User: A phenylalanine sits on a helix of my target, the ribosomal subunit interface protein from Betaproteobacteria, right where a nanobody is modelled to dock. How do edits to that nanobody change the fit?

The target sequence is: MKIDIRSQGITVSDDLREHIERCVNFGLDWAEHDVDRIVVSLSDINGPRGGNDKRCHLRIPLSRMRDVVIEEVACDLQAAIAHAVDRAAGSLERSLSRQREFGPTPVFSAEE

The starting nanobody is: EVQLVESGGGLVQAGGSLRLSCVASGISFISLWMAWYRQPPGNERDWVATIIGGSTFYADSVKGRFTVSRDNAKNTLYLQMNSLEPEDTATYYCWDVRRRIWGQGTLVTVSS

Co-folded model of the target and the binder:
Amino acid sequence: MKIDIRSQGITVSDDLREHIERCVNFGLDWAEHDVDRIVVSLSDINGPRGGNDKRCHLRIPLSRMRDVVIEEVACDLQAAIAHAVDRAAGSLERSLSRQREFGPTPVFSAEE
Amino acid sequence: EVQLVESGGGLVQAGGSLRLSCVASGISFISLWMAWYRQPPGNERDWVATIIGGSTFYADSVKGRFTVSRDNAKNTLYLQMNSLEPEDTATYYCWDVRRRIWGQGTLVTVSS
Repeated sequence: MKIDIRSQGITVSDDLREHIERCVNFGLDWAEHDVDRIVVSLSDINGPRGGNDKRCHLRIPLSRMRDVVIEEVACDLQAAIAHAVDRAAGSLERSLSRQREFGPTPVFSAEE
Repeated sequence: EVQLVESGGGLVQAGGSLRLSCVASGISFISLWMAWYRQPPGNERDWVATIIGGSTFYADSVKGRFTVSRDNAKNTLYLQMNSLEPEDTATYYCWDVRRRIWGQGTLVTVSS
């Protein structure tokens, strides 16, 4: 699966990129067949409170279901990223389980 | 069947130390992405610490006092808690992020 990293007001260092890739690989690789790409958007926000000024917005585009969208805000951006991926894995698992519970995806038959 | 069992909780005086253990059964070894959460009496479950591969992350309230670690040979996740305060009183849970399994919890009570 592809990881599309976007940022505004934050420098994406090699260490930060490696952290994002590790979280996605460890947390979501079980869904590699169902997910083509993950969009990770990072921003430095002017919160009314000091200490919670980094935002991680994670979107998983899905073709047959609603996209999974998770947002985390924290002082520690790496922690926010890890939590966002954890929550996204949970949301994706619930979505895939609902699909199985209501029946299998229709098999596409082409006549030749 | 995979289960997580926490142990090591108990009553300890403020300033004391305690080490919690989380043993995984039904698998050869715990996931690379594990976390500790806690639920104070009458409150929601709060994140405490996360370990992903060899990297560790901590909530601000415990940073410098708590250390998460793992022993893969023993299939065990640890939480070393030092300089305990009454506000650390809670039921502590281990969380397997990839398998989405909670342990049963172990109660920690810190008295003044």

Expert: That residue is Phe26, in a site made mostly of two helical stretches and adjoining loops. All structures here, and all verdicts on whether binding improves, declines or holds, are computed rather than measured. Numbering runs sequentially along each chain, not by an antibody scheme. Each variant is compared with the reference, the best design so far.

User: What does W95F do, in CDR3?

Expert: The binder's Trp95 hydrogen-bonds to the target's Asp86. With phenylalanine, predicted affinity falls, and no reliable pose emerges. Phenylalanine lacks the indole NH, so losing that bond is a likely cause.

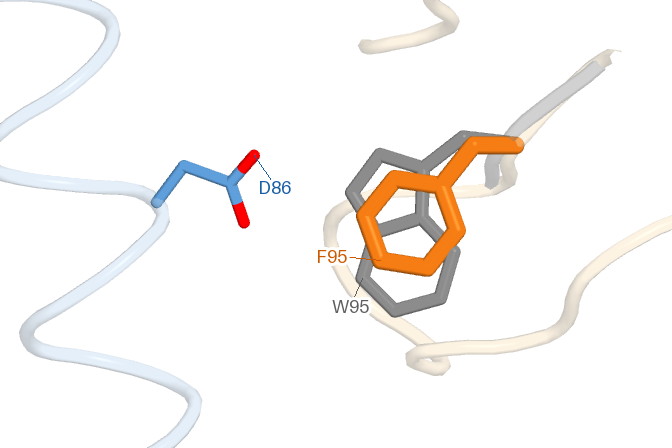
W95F is overlaid on the reference pose, with the old side chain gray, the new one orange and the target's Asp86 blue. These views use one predicted model apiece and draw its polar contacts as dashes; the text follows the consensus of the predictions, so the two can differ.

User: And W95Y?

Expert: This replaces the same partner of Asp86 with a ring bearing a hydroxyl. The variant is predicted to bind worse, and its placement is uncertain. Tyrosine can donate a hydrogen bond, but from a different position, so the indole's geometry probably matters.

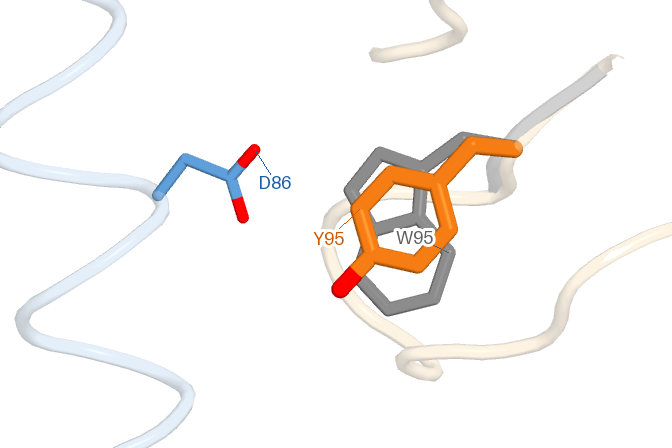
W95Y is overlaid on the reference pose beside the target's Asp86.

User: What about W33F, in CDR1?

Expert: The binder's Trp33 lies against the target's Cys23, Phe26, Gly27, Ala82 and Val85. The modelled interaction gets weaker, with no dependable docking. A single ring probably cannot cover this largely nonpolar patch, which spans both helices.

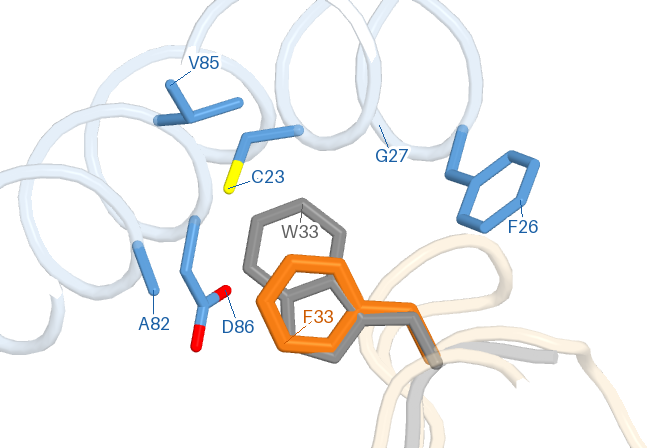
W33F is overlaid on the reference pose among the target's Cys23, Phe26, Gly27, Ala82, Val85 and Asp86.

User: How does F57H fare, in CDR2?

Expert: Phe57 of the binder rests on the target's His19 and Gln78. Histidine is predicted to bind worse, and the model cannot place the variant with confidence. A more polar ring may be harder to bury here.

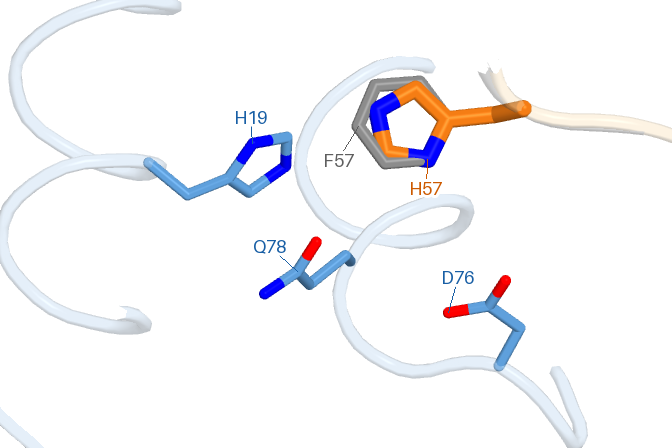
F57H is overlaid on the reference pose near the target's His19, Asp76 and Gln78.

User: What happens with R100K, in CDR3?

Expert: The binder's Arg100 forms a salt bridge with the target's Asp86, hydrogen-bonds to its backbone, and lies along Ala89, Gly90 and Glu93. Predicted affinity falls, and the pose is unresolved. Lysine keeps the charge, but probably cannot engage side chain and backbone together as arginine does.

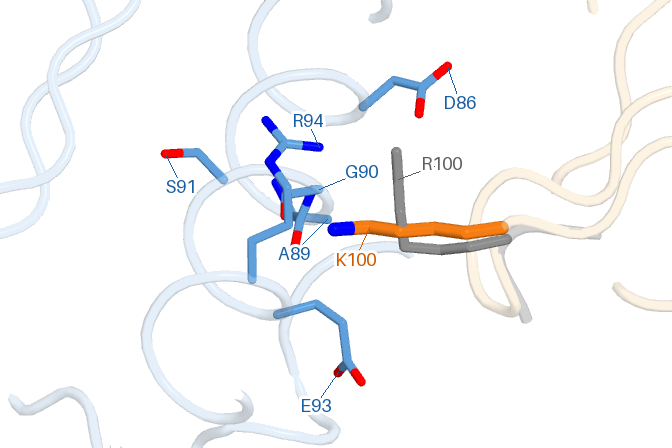
R100K is overlaid on the reference pose near the target's Asp86, Ala89, Gly90 and Glu93.

User: And F57I?

Expert: This removes the ring resting on the target's His19 and Gln78. The modelled interaction gets much stronger, and this variant becomes the reference. Ile57 keeps the Gln78 contact and trades His19 for Ala79, while the binder's Arg98 gains contact with the target's Trp30. A branched aliphatic chain may fit this helix better than a flat ring, letting the nanobody settle differently.

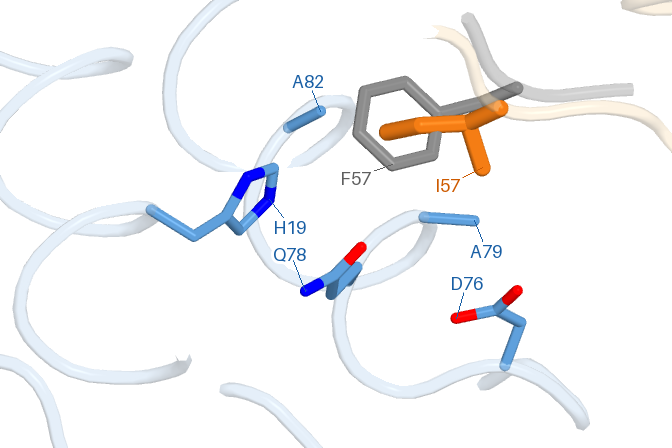
F57I is shown with the target's His19, Asp76, Gln78, Ala79 and Ala82.

User: With Ile57 carried forward, what does G53S do?

Expert: Gly53, in the binder's CDR2, only grazes the target's Phe26. With serine, predicted affinity falls sharply, and no trustworthy pose is found. So faint a contact does not explain the drop, though a short polar side chain may be a poor neighbour for the ring.

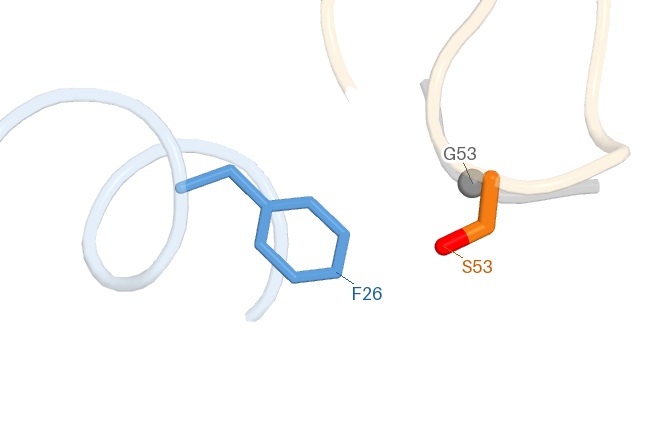
G53S is overlaid on the reference pose beside the target's Phe26.

User: What about I57T?

Expert: The binder's Ile57 nestles against the target's Gln78 and Ala79. Threonine is predicted to bind much worse, leaving the docking in doubt. It keeps the branching but is shorter and carries a hydroxyl, so it probably offers too little nonpolar surface.

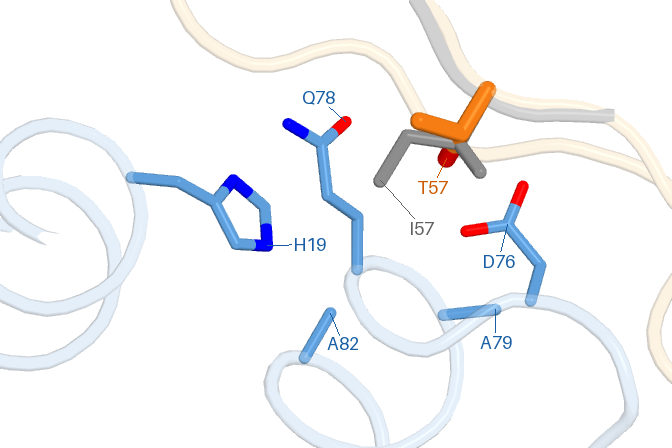
I57T is overlaid on the reference pose near the target's Gln78, Ala79 and Ala82.

User: How about R98A, in CDR3?

Expert: Arg98 of the binder makes a salt bridge with the target's Asp29 and leans on Trp30, both in a loop. The modelled interaction gets far weaker, and no pose is convincing. Alanine has neither the charge nor the reach, and either loss could be responsible.

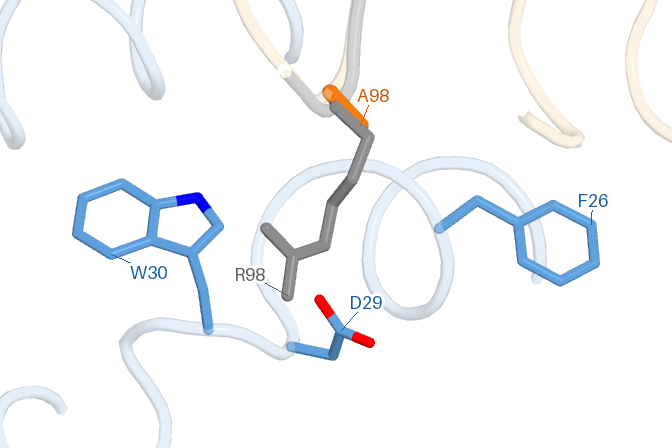
R98A is overlaid on the reference pose near the target's Phe26, Asp29 and Trp30.

User: And I57N?

Expert: Here an amide replaces the hydrocarbon touching the target's Gln78 and Ala79. Predicted affinity falls steeply, without a settled pose. Asparagine could in principle hydrogen-bond to glutamine, but this spot seems to prefer nonpolar contact.

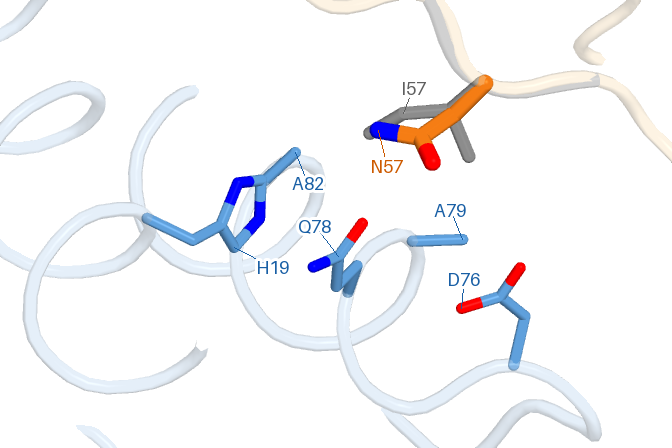
I57N is overlaid on the reference pose near the target's Gln78, Ala79 and Ala82.

User: What does W33F do alongside Ile57?

Expert: In this reference, the binder's Trp33 touches the target's Asp86 as well as Cys23, Phe26, Gly27, Ala82 and Val85. The variant is predicted to bind far worse, and its pose is unreliable. The same direction in both backgrounds suggests that the patch needs the indole's full breadth.

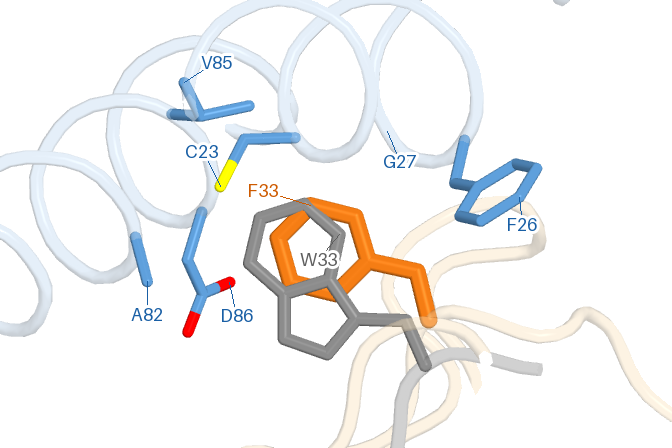
W33F is shown with the target's Cys23, Phe26, Gly27, Ala82, Val85 and Asp86.

User: What about I52V, in CDR2?

Expert: The binder's Ile52 sits against the target's Arg22 and Phe26. With valine the modelled interaction gets much weaker, and the arrangement is uncertain. Removing just one carbon may leave a gap against the ring and the arginine's aliphatic stem.

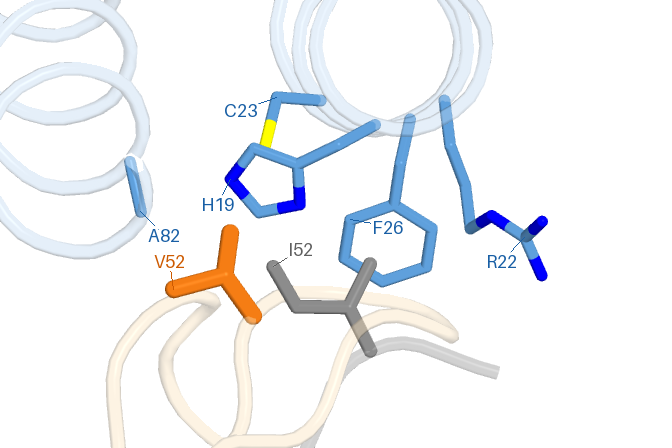
I52V is shown with the target's His19, Arg22, Cys23, Phe26 and Ala82.

User: And S55G, in the same loop?

Expert: Ser55 of the binder hydrogen-bonds to the target's Arg22. Predicted affinity falls a long way, and the complex cannot be modelled confidently. Glycine removes the hydroxyl and may also loosen the loop, and either could contribute.

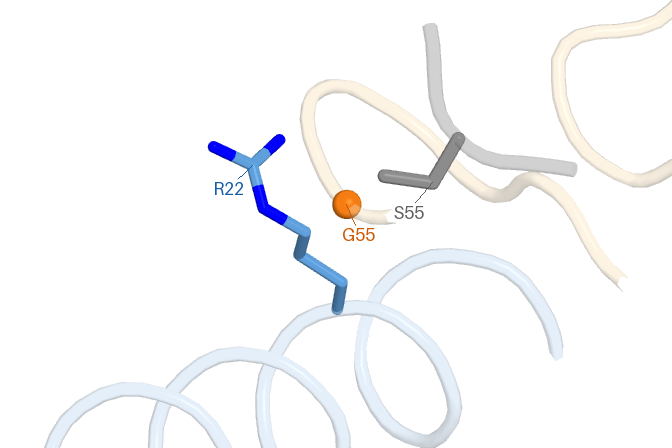
S55G is shown beside the target's Arg22.

User: How does I57V compare?

Expert: It shortens the side chain touching the target's Gln78 and Ala79 while keeping it branched and nonpolar. The variant is predicted to bind much worse, with no secure placement. Hydrophobicity alone seems insufficient, and isoleucine's extra length probably completes the fit.

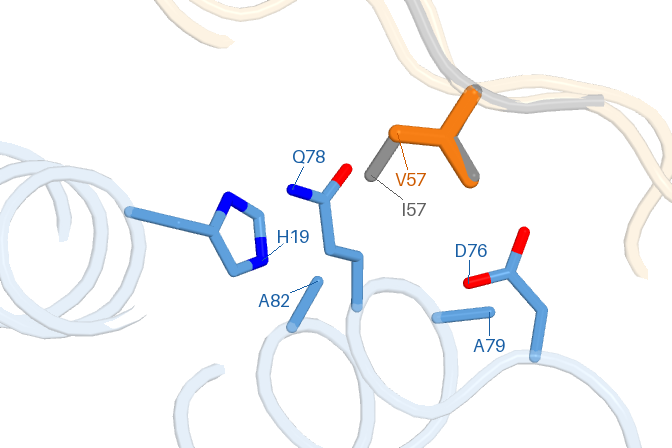
I57V is overlaid on the reference pose near the target's Gln78, Ala79 and Ala82.

User: What happens with L32Y, in CDR1?

Expert: The binder's Leu32 presses on the target's Phe26. Tyrosine makes the modelled interaction far weaker, and the docking is doubtful. Aromatic rings can stack, but this larger, stiffer side chain may not fit where the binder's Trp33 and Ile52 already crowd around Phe26.

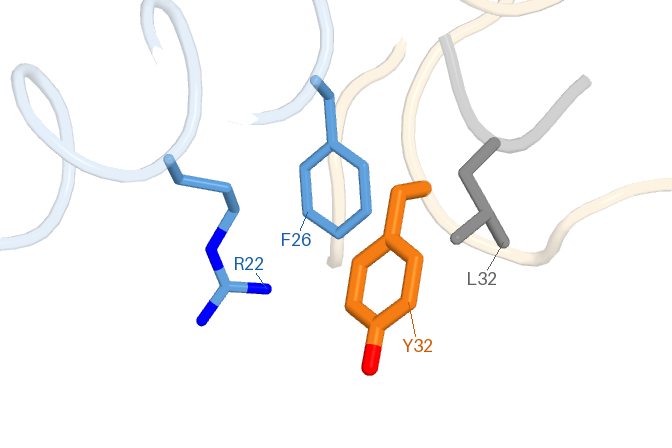
L32Y is shown with the target's Arg22 and Phe26.

User: And I57Y?

Expert: This puts a phenol ring where the binder's Ile57 meets the target's Gln78 and Ala79. Predicted affinity falls sharply. Tyr57 touches both of those and His19, and hydrogen-bonds to His19 and Gln78. Elsewhere, the binder's Tyr37 gains a hydrogen bond to the target's Asp86, and its Arg100 gains contact with Glu93.

However, the binder loses its Ser55 bond to Arg22, its Arg98 contact with Trp30, and its Arg100 bond to the Asp86 backbone. The bulky ring probably shifts the whole nanobody, so new hydrogen bonds come at the expense of the wider fit.

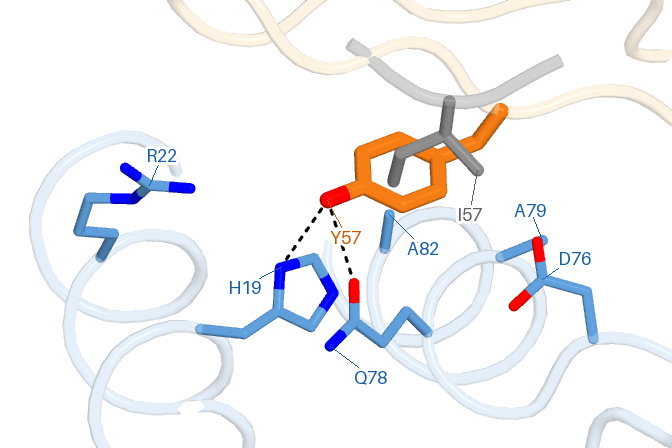
I57Y is shown with the target's His19, Arg22, Gln78 and Ala79.

User: What does G53E do?

Expert: It gives a long, acidic side chain to the binder's Gly53, which just brushes the target's Phe26. The variant is predicted to bind better and becomes the reference. Glu53 lies against Phe26, with no salt bridge seen. Its methylene groups may cover the ring while the charged tip stays in solvent, something serine is too short to do.

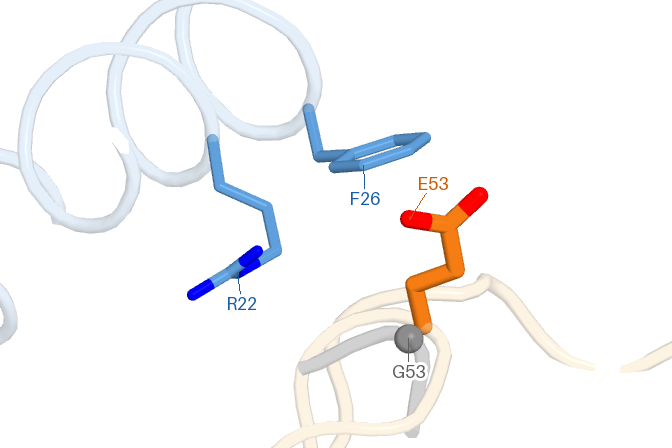
G53E is shown with the target's Arg22 and Phe26.

User: Which design comes out best overall?

Expert: G53E/F57I, which has a confidently modelled interface and is predicted to bind far better than the starting nanobody.

Its sequence is: EVQLVESGGGLVQAGGSLRLSCVASGISFISLWMAWYRQPPGNERDWVATIIEGSTIYADSVKGRFTVSRDNAKNTLYLQMNSLEPEDTATYYCWDVRRRIWGQGTLVTVSS

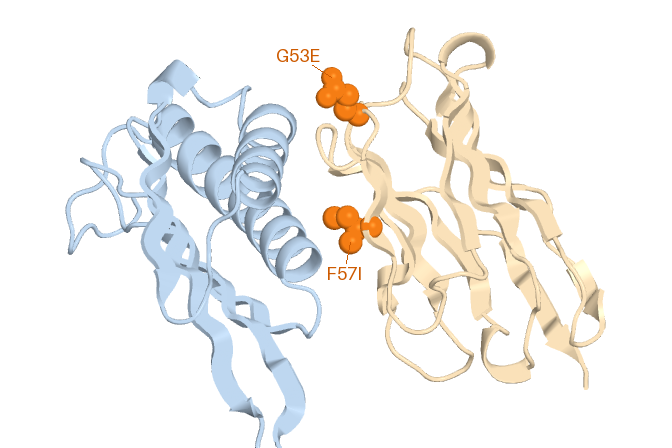
The final complex is shown with the target pale blue, the binder pale orange and the side chains changed by G53E/F57I as orange spheres.

User: So what does this target want from a binder?

Expert: The predictions favor close nonpolar packing around the target's Phe26, supplied by the binder's Leu32, Trp33, Ile52 and the stem of Glu53. Position 33 does best with tryptophan's broad ring, reaching across both helices. Against the target's Gln78 and Ala79, position 57 favors isoleucine over every shorter, more polar or aromatic residue tried.

Around this core, the predictions favor precisely placed polar partners. The target's Asp86 takes a hydrogen bond from Trp95, a salt bridge and backbone bond from Arg100, and packing from Val97. The target's Asp29 and Trp30 pair with Arg98, and its Arg22 with Ser55. In the binder's framework, Trp47 rests on the target's Ala79 and His83, and Lys63 forms a salt bridge with Asp76, though these two positions and Val97 are untested by edits.

The predictions argue against trimming the binder's side chains at 33, 52, 55, 57 and 98, and against tyrosine at 32 or serine at 53. They also disfavor lookalike swaps facing the target's Asp86, where neither another aromatic at 95 nor lysine at 100 stands in for the original.